User: How does a small protein grip a site that mixes an exposed strand edge, greasy side chains and scattered acidic groups? The target is a PqqD family protein from Chloroflexota, and the binder has 93 residues.

Target: MDEETILKQVDSVTYEVVAGEAILIDMETGTYFSLNDTGTVFWEALDGRTPLGDIAAQIAETYNDKAANFVGELSILADTAADDDPEIVQEHLAALAAAYGVDEEMAARYLDELQSGYRPEKADEIIADLGVDEELVLSDLADLAEEMLAEKLITVVA

Starting binder: SSLDLEEVLSRPEVRRVFEEIEDLIAEAFARAEELGLTDEDIEKLERSFIGVVLYLAERQGIITDEEFDELEEQIPGVEGRFLSGSPLRRWLQ

Predicted starting complex, target first:
């Protein structure tokens, strides 16, 4: 399955998103399926018009934008932390890490790097470290699509 | 231990899970009628929704993994297939 493949949801499958996770039901077999948060985003993008590679690019952009936003907020914390109470800084760091789903110990190392190095270069390196490779996204989505195809949850349009 | 499926399904916290998927249930049965599914297929679909409720209850921590396995065995002919183990989650590191 390649980046030009176009997929769509099968009409006899109904679904609902519950707490960010899709529950799918094949009404012809009675079999039910679940998807995690990223699988749900993928499922909802299967409109019979969008190539797999474009879906992968959109998902990768979402993750990479999130990484960039995290680093932007972390950089603001690095700028203000110099004279703040260390306990208050740690409290803000923990909250920021939790909000973005970043490991707190890793966030602390990133904060230290932003305080001790050339800020634009360090920020770019951290964004790249937290982000995703679009080609890896495409490979993982292709694997998921093969599973969905085998379960007859989707069809190939083109 | 021997959990009672009907007792578990009557618990308020499990009833709230039913309410979360109420629209899915209603849509599924409306579409089942449109597709002309047999009474047997409709009964199978009803049992599948019980499986879905138990799965969501387990995901929400209302019941344990072990409790879910025991209860699902009490539902004749239901099989859940979980795709949630997708490697996509590894991207969040």
């Amino acid at each position: 399955m390649d980046e030009e493949t176009i997929l769509k949801q099968v009409d006899s499958v109904t679904y609902e998103v519950v707490a960010g996770e899709a529950i799918l039901i094949d009404m012809e077999t009675g079999t039910y399926f679940s998807l995690n948060d990223t699988g749900t985003v993928f499922w909802e993008a299967l409109d019979g018009r969008t190539p797999l590679g474009d879906i992968a690019a959109q998902i990768a952009e979402t993750y990479n934008d999130k990484a960039a936003n995290f680093v932007g907020e972390l950089s603001i914390l690095a700028d203000t932390a110099a004279d703040d109470d260390p306990e208050i800084v740690q409290e803000h760091l923990a909250a920021l890490a939790a909000a973005y789903g970043v490991d707190e110990e890793m966030a602390a190392r990133y904060l230290d790097e932003l305080q001790s190095g050339y800020r634009p270069e360090k920020a770019d390196e951290i964004i790249a470290d937290l982000g995703v490779d679009e080609e890896l996204v495409l490979s993982d989505l292709a694997d998921l699509a093969e599973e969905m195809l085998a379960e007859k949850l989707i069809t190939v349009v083109a | 231990s021997s959990l009672d499926l009907e007792e578990v399904l009557s618990r308020p916290e499990v009833r709230r899970v039913f309410e979360e998927i109420e629209d899915l249930i209603a849509e599924a049965f409306a579409r089942a009628e449109e597709l002309g599914l047999t009474d047997e297929d409709i009964e199978k679909l009803e049992r599948s929704f019980i499986g879905v409720v138990l799965y969501l209850a387990e995901r929400q921590g209302i019941i344990t993994d072990e409790e879910f396995d025991e209860l699902e065995e009490q539902i004749p002919g239901v099989e859940g297939r979980f795709l949630s183990g997708s490697p996509l989650r590894r991207w969040l590191q």

Advisor: It has to satisfy backbone hydrogen-bonding groups and cover nonpolar surface without stranding charges. All structures and outcomes here are computed predictions, not measurements.

User: In what direction, if any, would p.Arg31Thr, p.Pro87Lys and p.Arg89Gln in the binder move predicted binding?

Advisor: It stays about level. In the binder's second helix, Thr31 still touches target Met27 but loses arginine's hydrogen bond to the Asp11 backbone. In the tail, Gln89 gives up a salt bridge to target Asp37, while Lys87 gains a backbone hydrogen bond to Asp140. These changes may offset each other. The starting design stays.

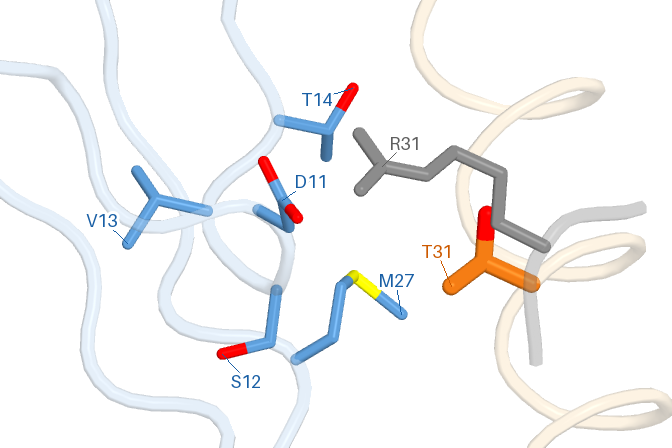
Position 31 in p.Arg31Thr near target Asp11 and Met27, with the old side chain gray, the new one orange and target residues blue. These views use one predicted model apiece and draw its polar contacts as dashes; the text counts only contacts that most of the models share.

User: Quick check on p.Gln93Leu: predicted gain, loss or wash?

Advisor: A wash. The binder's last residue only grazes target Gly101 in either form, so its polarity probably matters little. The mutation is dropped.

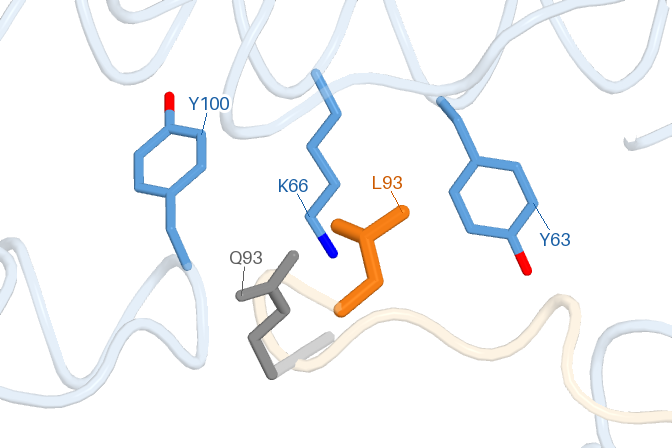
The p.Gln93Leu site near target Tyr63, Lys66 and Tyr100, with the old binder overlaid on the new pose.

User: Should a variant with p.Leu35Val, p.Arg89Gln and p.Arg90Lys bind worse than the best design so far?

Advisor: No, it is predicted to bind about the same, and is set aside. Val35, in the second helix, loses a faint contact with target Met27. The tail's salt bridges to target Asp37 and Asp140 both disappear, suggesting that these pairs add little here, as is common for charges exposed to water.

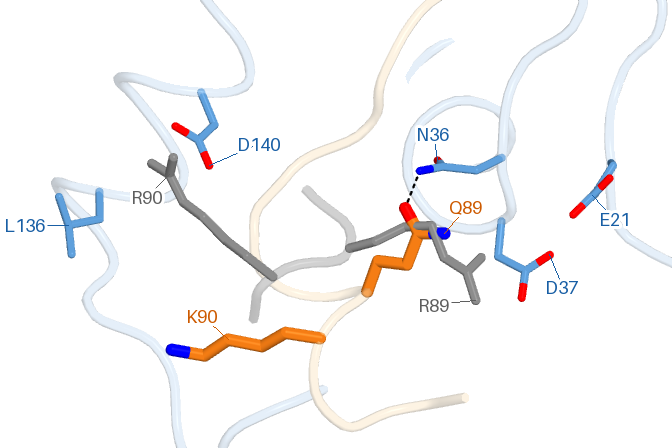
The p.Arg89Gln and p.Arg90Lys sites with target Asn36, Asp37 and Asp140.

User: Should I expect p.Ile21Met to leave binding intact, or change it?

Advisor: Leave it intact, by prediction. Both side chains merely brush target Val18 from the second helix. Binder Leu24 loses some packing, with no evident cost. Ile21 stays.

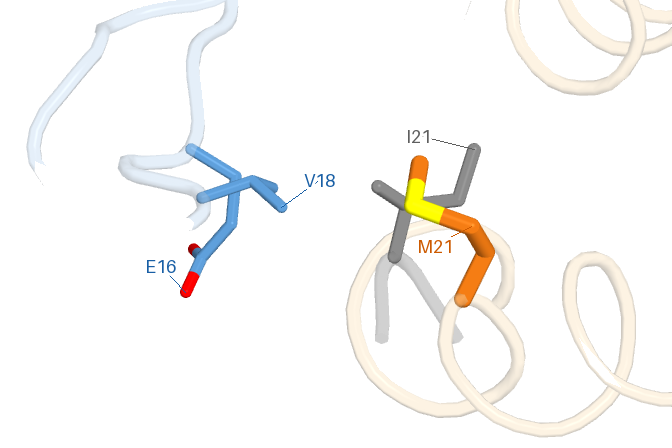
The p.Ile21Met site beside target Glu16 and Val18.

User: Would you expect p.Trp91Phe to help the binder engage the target?

Advisor: No, modelled engagement seems unaffected. Trp91 in the tail rests against target Tyr63, whereas the smaller ring only skims Gly101, Val102 and Leu130. That aromatic contact appears dispensable, though Trp91 is retained.

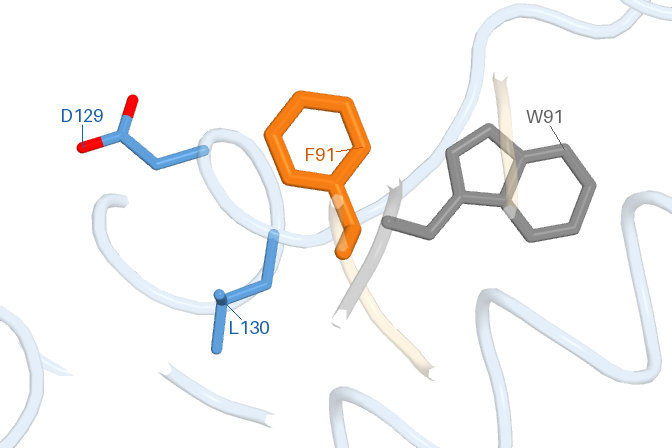
The p.Trp91Phe site near target Asp129 and Leu130, with the old binder overlaid on the new pose.

User: How does p.Glu79Asp alter recognition of the target?

Advisor: Predicted recognition is essentially unchanged. This loop position keeps its negative charge and hardly reaches target Thr31 and Tyr32 at either length. Glu79 remains.

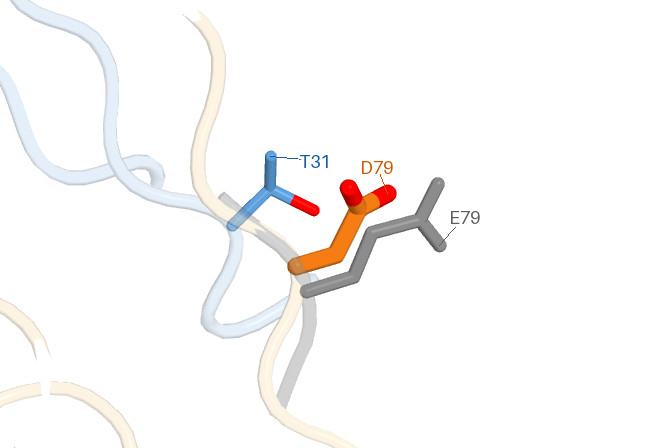
The p.Glu79Asp site near target Thr31.

User: Which way would p.Leu92Met move binding?

Advisor: Neither way appreciably, in the model. Leucine's packing on target Tyr63 gives way to glancing contacts with Tyr63, Lys66 and Gly101, suggesting that the tip of the tail contributes little. The starting design still stands.

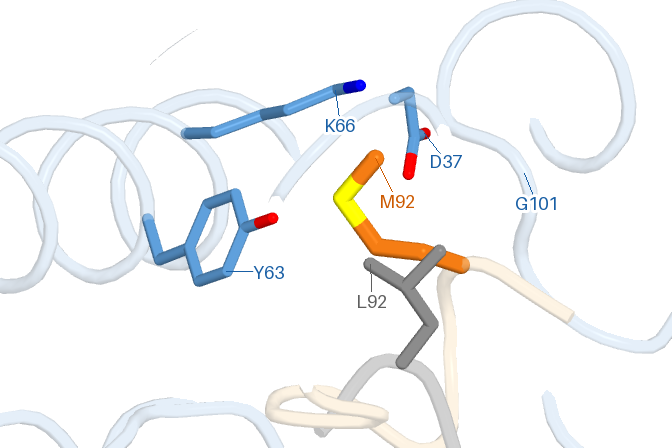
The p.Leu92Met site with target Tyr63, Lys66 and Gly101.

User: And p.Phe82His: gain, loss or wash?

Advisor: A predicted gain. Position 82 lies in the binder strand that pairs with the target's strand edge. Phenylalanine scarcely meets target Ser34, but histidine hydrogen-bonds to it and packs against Tyr32. A flat ring with polar nitrogens plausibly suits these neighbours, one aromatic and one small and polar. This becomes the best design so far.

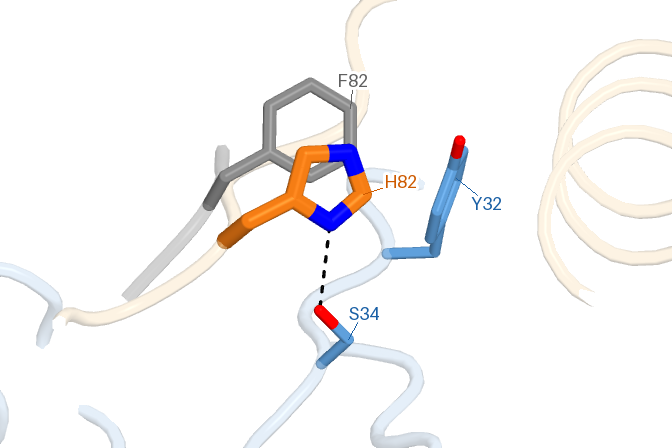
The p.Phe82His site with target Tyr32 and Ser34.

User: Should adding p.Tyr55Gln, p.Leu56Trp and p.Arg89Ser make it bind worse?

Advisor: Yes, far worse by prediction. From the third helix, Tyr55 covers target Ile23, Tyr32 and Ser34 and hydrogen-bonds to that serine; glutamine keeps only Ile23. Trp56 adds target Glu16 to leucine's contacts with Val18 and Ile23, but binder Leu24 loses its backbone hydrogen bond to Glu16, perhaps through crowding. Position 89 is marginal before and after. The helix mutations are the likelier cause, though neither is isolated, and none is kept.

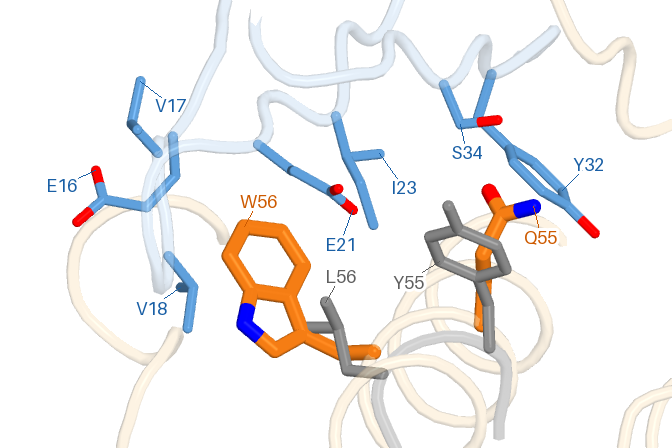
The p.Tyr55Gln and p.Leu56Trp sites with target Glu16, Val18, Ile23, Tyr32 and Ser34.

User: Would p.Leu83Val, p.Pro87Ile and p.Leu88Arg together leave binding intact, or change it?

Advisor: Change it for the better, as computed. Val83, a branched residue suited to strands, extends backbone pairing from target Ser34 to Asn36. In the tail, Ile87 takes over the largely nonpolar patch of target Tyr63, Val132 and Val137 from Leu88, and also reaches Thr38 and Leu141. Arg88 forms a salt bridge with target Asp140, where Pro87 used to pack, and hydrogen-bonds to Ser139. Binder Arg90 also pairs its backbone with target Gly131. The tail seems better matched to the surface, but no single mutation can take the credit. All three are carried forward.

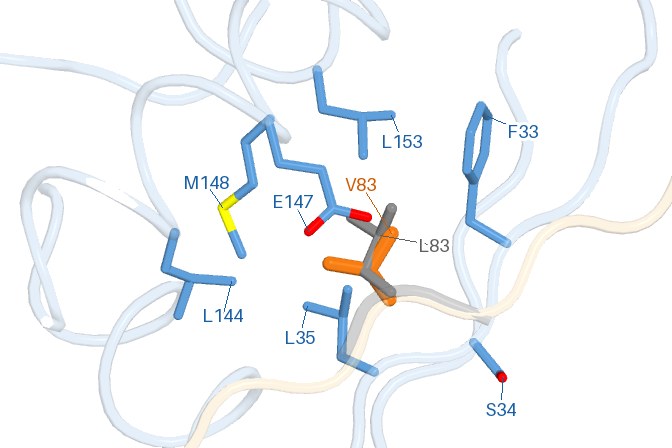
The p.Leu83Val site with target Phe33, Ser34, Leu35 and Glu147.

User: Would you expect p.Ala28Val to help engagement?

Advisor: Yes, it is predicted to help. From the second helix, alanine reaches only target Met27, while valine also packs against Thr14 and Ile25. Its extra methyl groups probably fill spare room on this mostly nonpolar face. Val28 joins the best design so far.

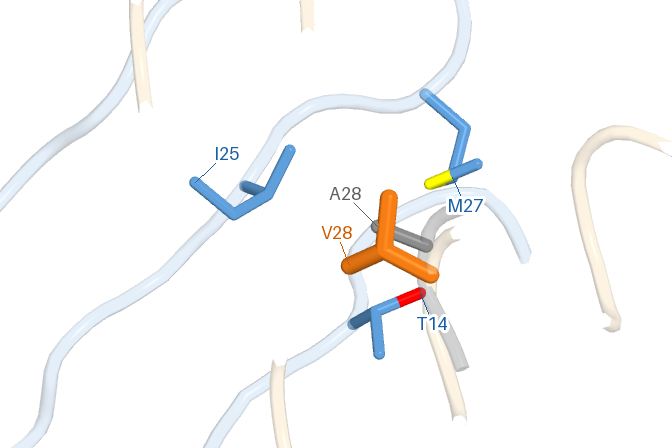
The p.Ala28Val site with target Thr14, Ile25 and Met27.

User: How does p.Glu79Ala alter recognition?

Advisor: Modelled recognition stays about the same. Alanine just brushes target Thr31, and glutamate does little more. With the aspartate variant, this suggests that neither length nor charge matters much here. Glu79 stays.

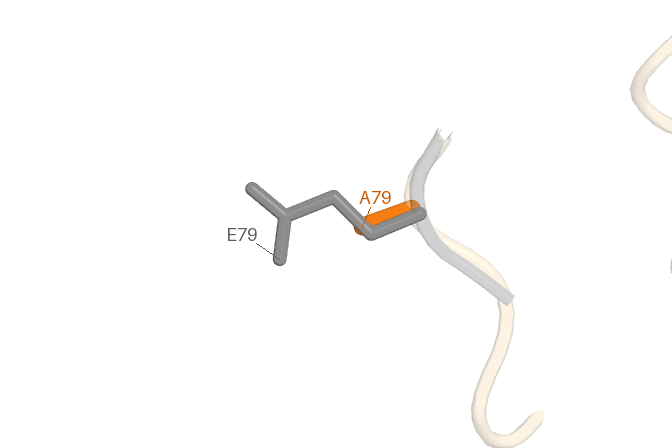
The p.Glu79Ala site, with no target residue close enough to be drawn.

User: In what direction would p.Arg59Lys move binding?

Advisor: It is expected to hold steady. Lysine preserves the third helix's salt bridge to target Glu21, so either positive group seems to serve. Arg59 is retained.

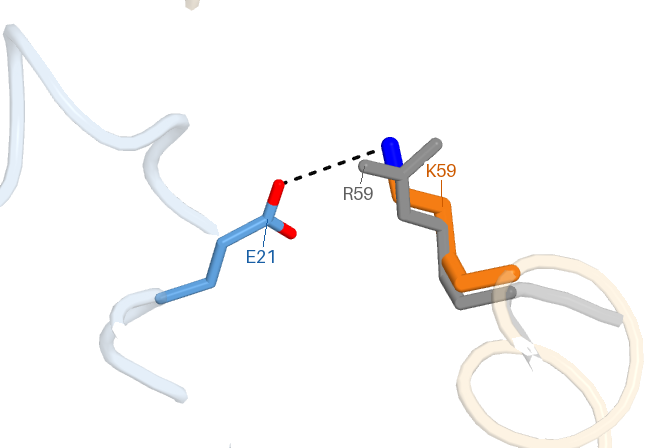
The p.Arg59Lys site with target Glu21.

User: What about p.Leu24Val, p.His82Phe and p.Arg90Lys: gain, loss or wash?

Advisor: A large predicted loss, and the pose shifts. Leu24, in the second helix, spans target Thr14, Tyr15, Glu16, Ile23 and Ile25; the shorter valine holds only Glu16, without the backbone hydrogen bond. Phe82 gives up the hydrogen bond to target Ser34, undoing the earlier gain. Lys90 loses arginine's hold on the target loop from Gly131 to Asp133. Lysine was tolerated there before, but that was before these loop contacts formed. The blame cannot be apportioned, and the variant is dropped.

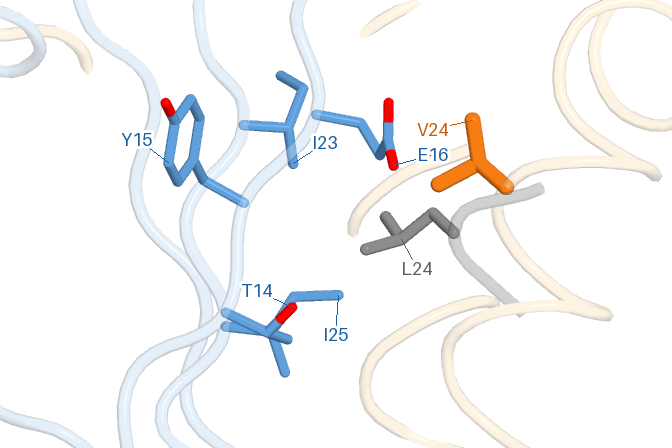
The p.Leu24Val site with target Thr14, Tyr15, Glu16, Ile23 and Ile25.

User: Should a variant with p.Ala32Val, p.Gly51Tyr and p.Ser84Ala bind worse than the best design so far?

Advisor: Yes, the prediction is much worse. Gly51, in the third helix, makes a backbone hydrogen bond to target Tyr32. Tyrosine packs on that residue instead, and binder Ser48 and Glu72 lose their contacts with it too. Val32 only grazes target Met27, as alanine does, and Ala84 gains packing on target Asn36. Crowding at position 51 is a plausible cause, though it is not tested alone. None is kept.

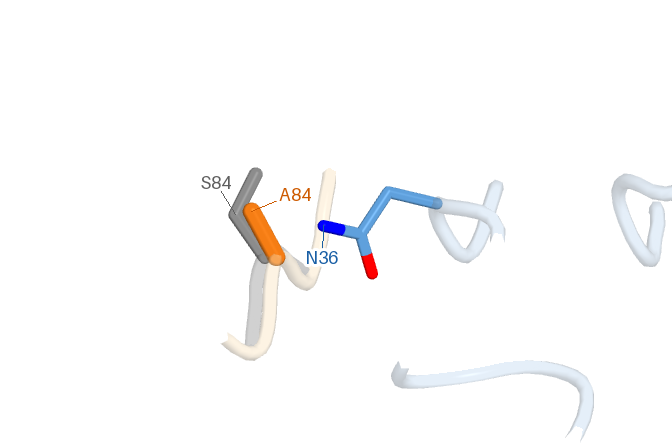
The p.Ser84Ala site with target Asn36.

User: Which design is best overall?

Advisor: The one carrying p.Ala28Val, p.Phe82His, p.Leu83Val, p.Pro87Ile and p.Leu88Arg. It is predicted to bind far better than the start, with a confidently modelled interface.

Final binder: SSLDLEEVLSRPEVRRVFEEIEDLIAEVFARAEELGLTDEDIEKLERSFIGVVLYLAERQGIITDEEFDELEEQIPGVEGRHVSGSIRRRWLQ

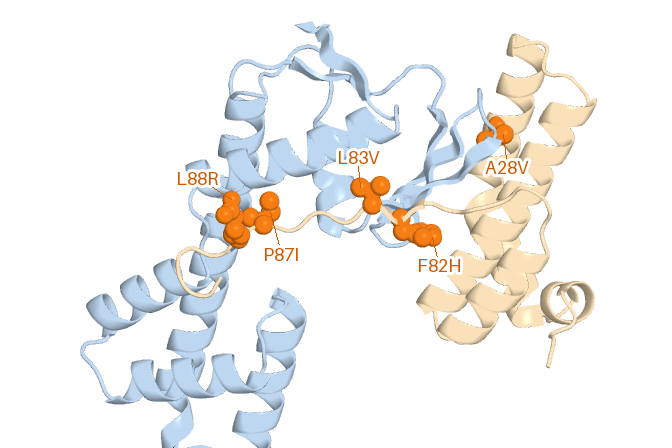
The final complex, with the target pale blue, the binder pale orange and side chains that differ from the start as orange spheres.

User: So what does this target want from a binder?

Advisor: The predictions favor backbone pairing between binder residues 81 to 83 and the target edge from Tyr32 to Asn36, with a polar ring such as histidine at 82. They favor nonpolar side chains of fitting size, Leu24 and Val28, over target Thr14 and Ile25. Valine at 83, isoleucine at 87 for the patch around target Tyr63, and arginine at 88 for Asp140 are supported as a set. Either arginine or lysine at 59 serves target Glu21.

On the evidence of combined mutations, they argue against adding bulk at binder Gly51 or Leu56, shrinking Leu24, removing the ring of Tyr55, or replacing Arg90 once it holds the target loop. The mutations tried at 21, 79 and 91 to 93 offer little predicted benefit.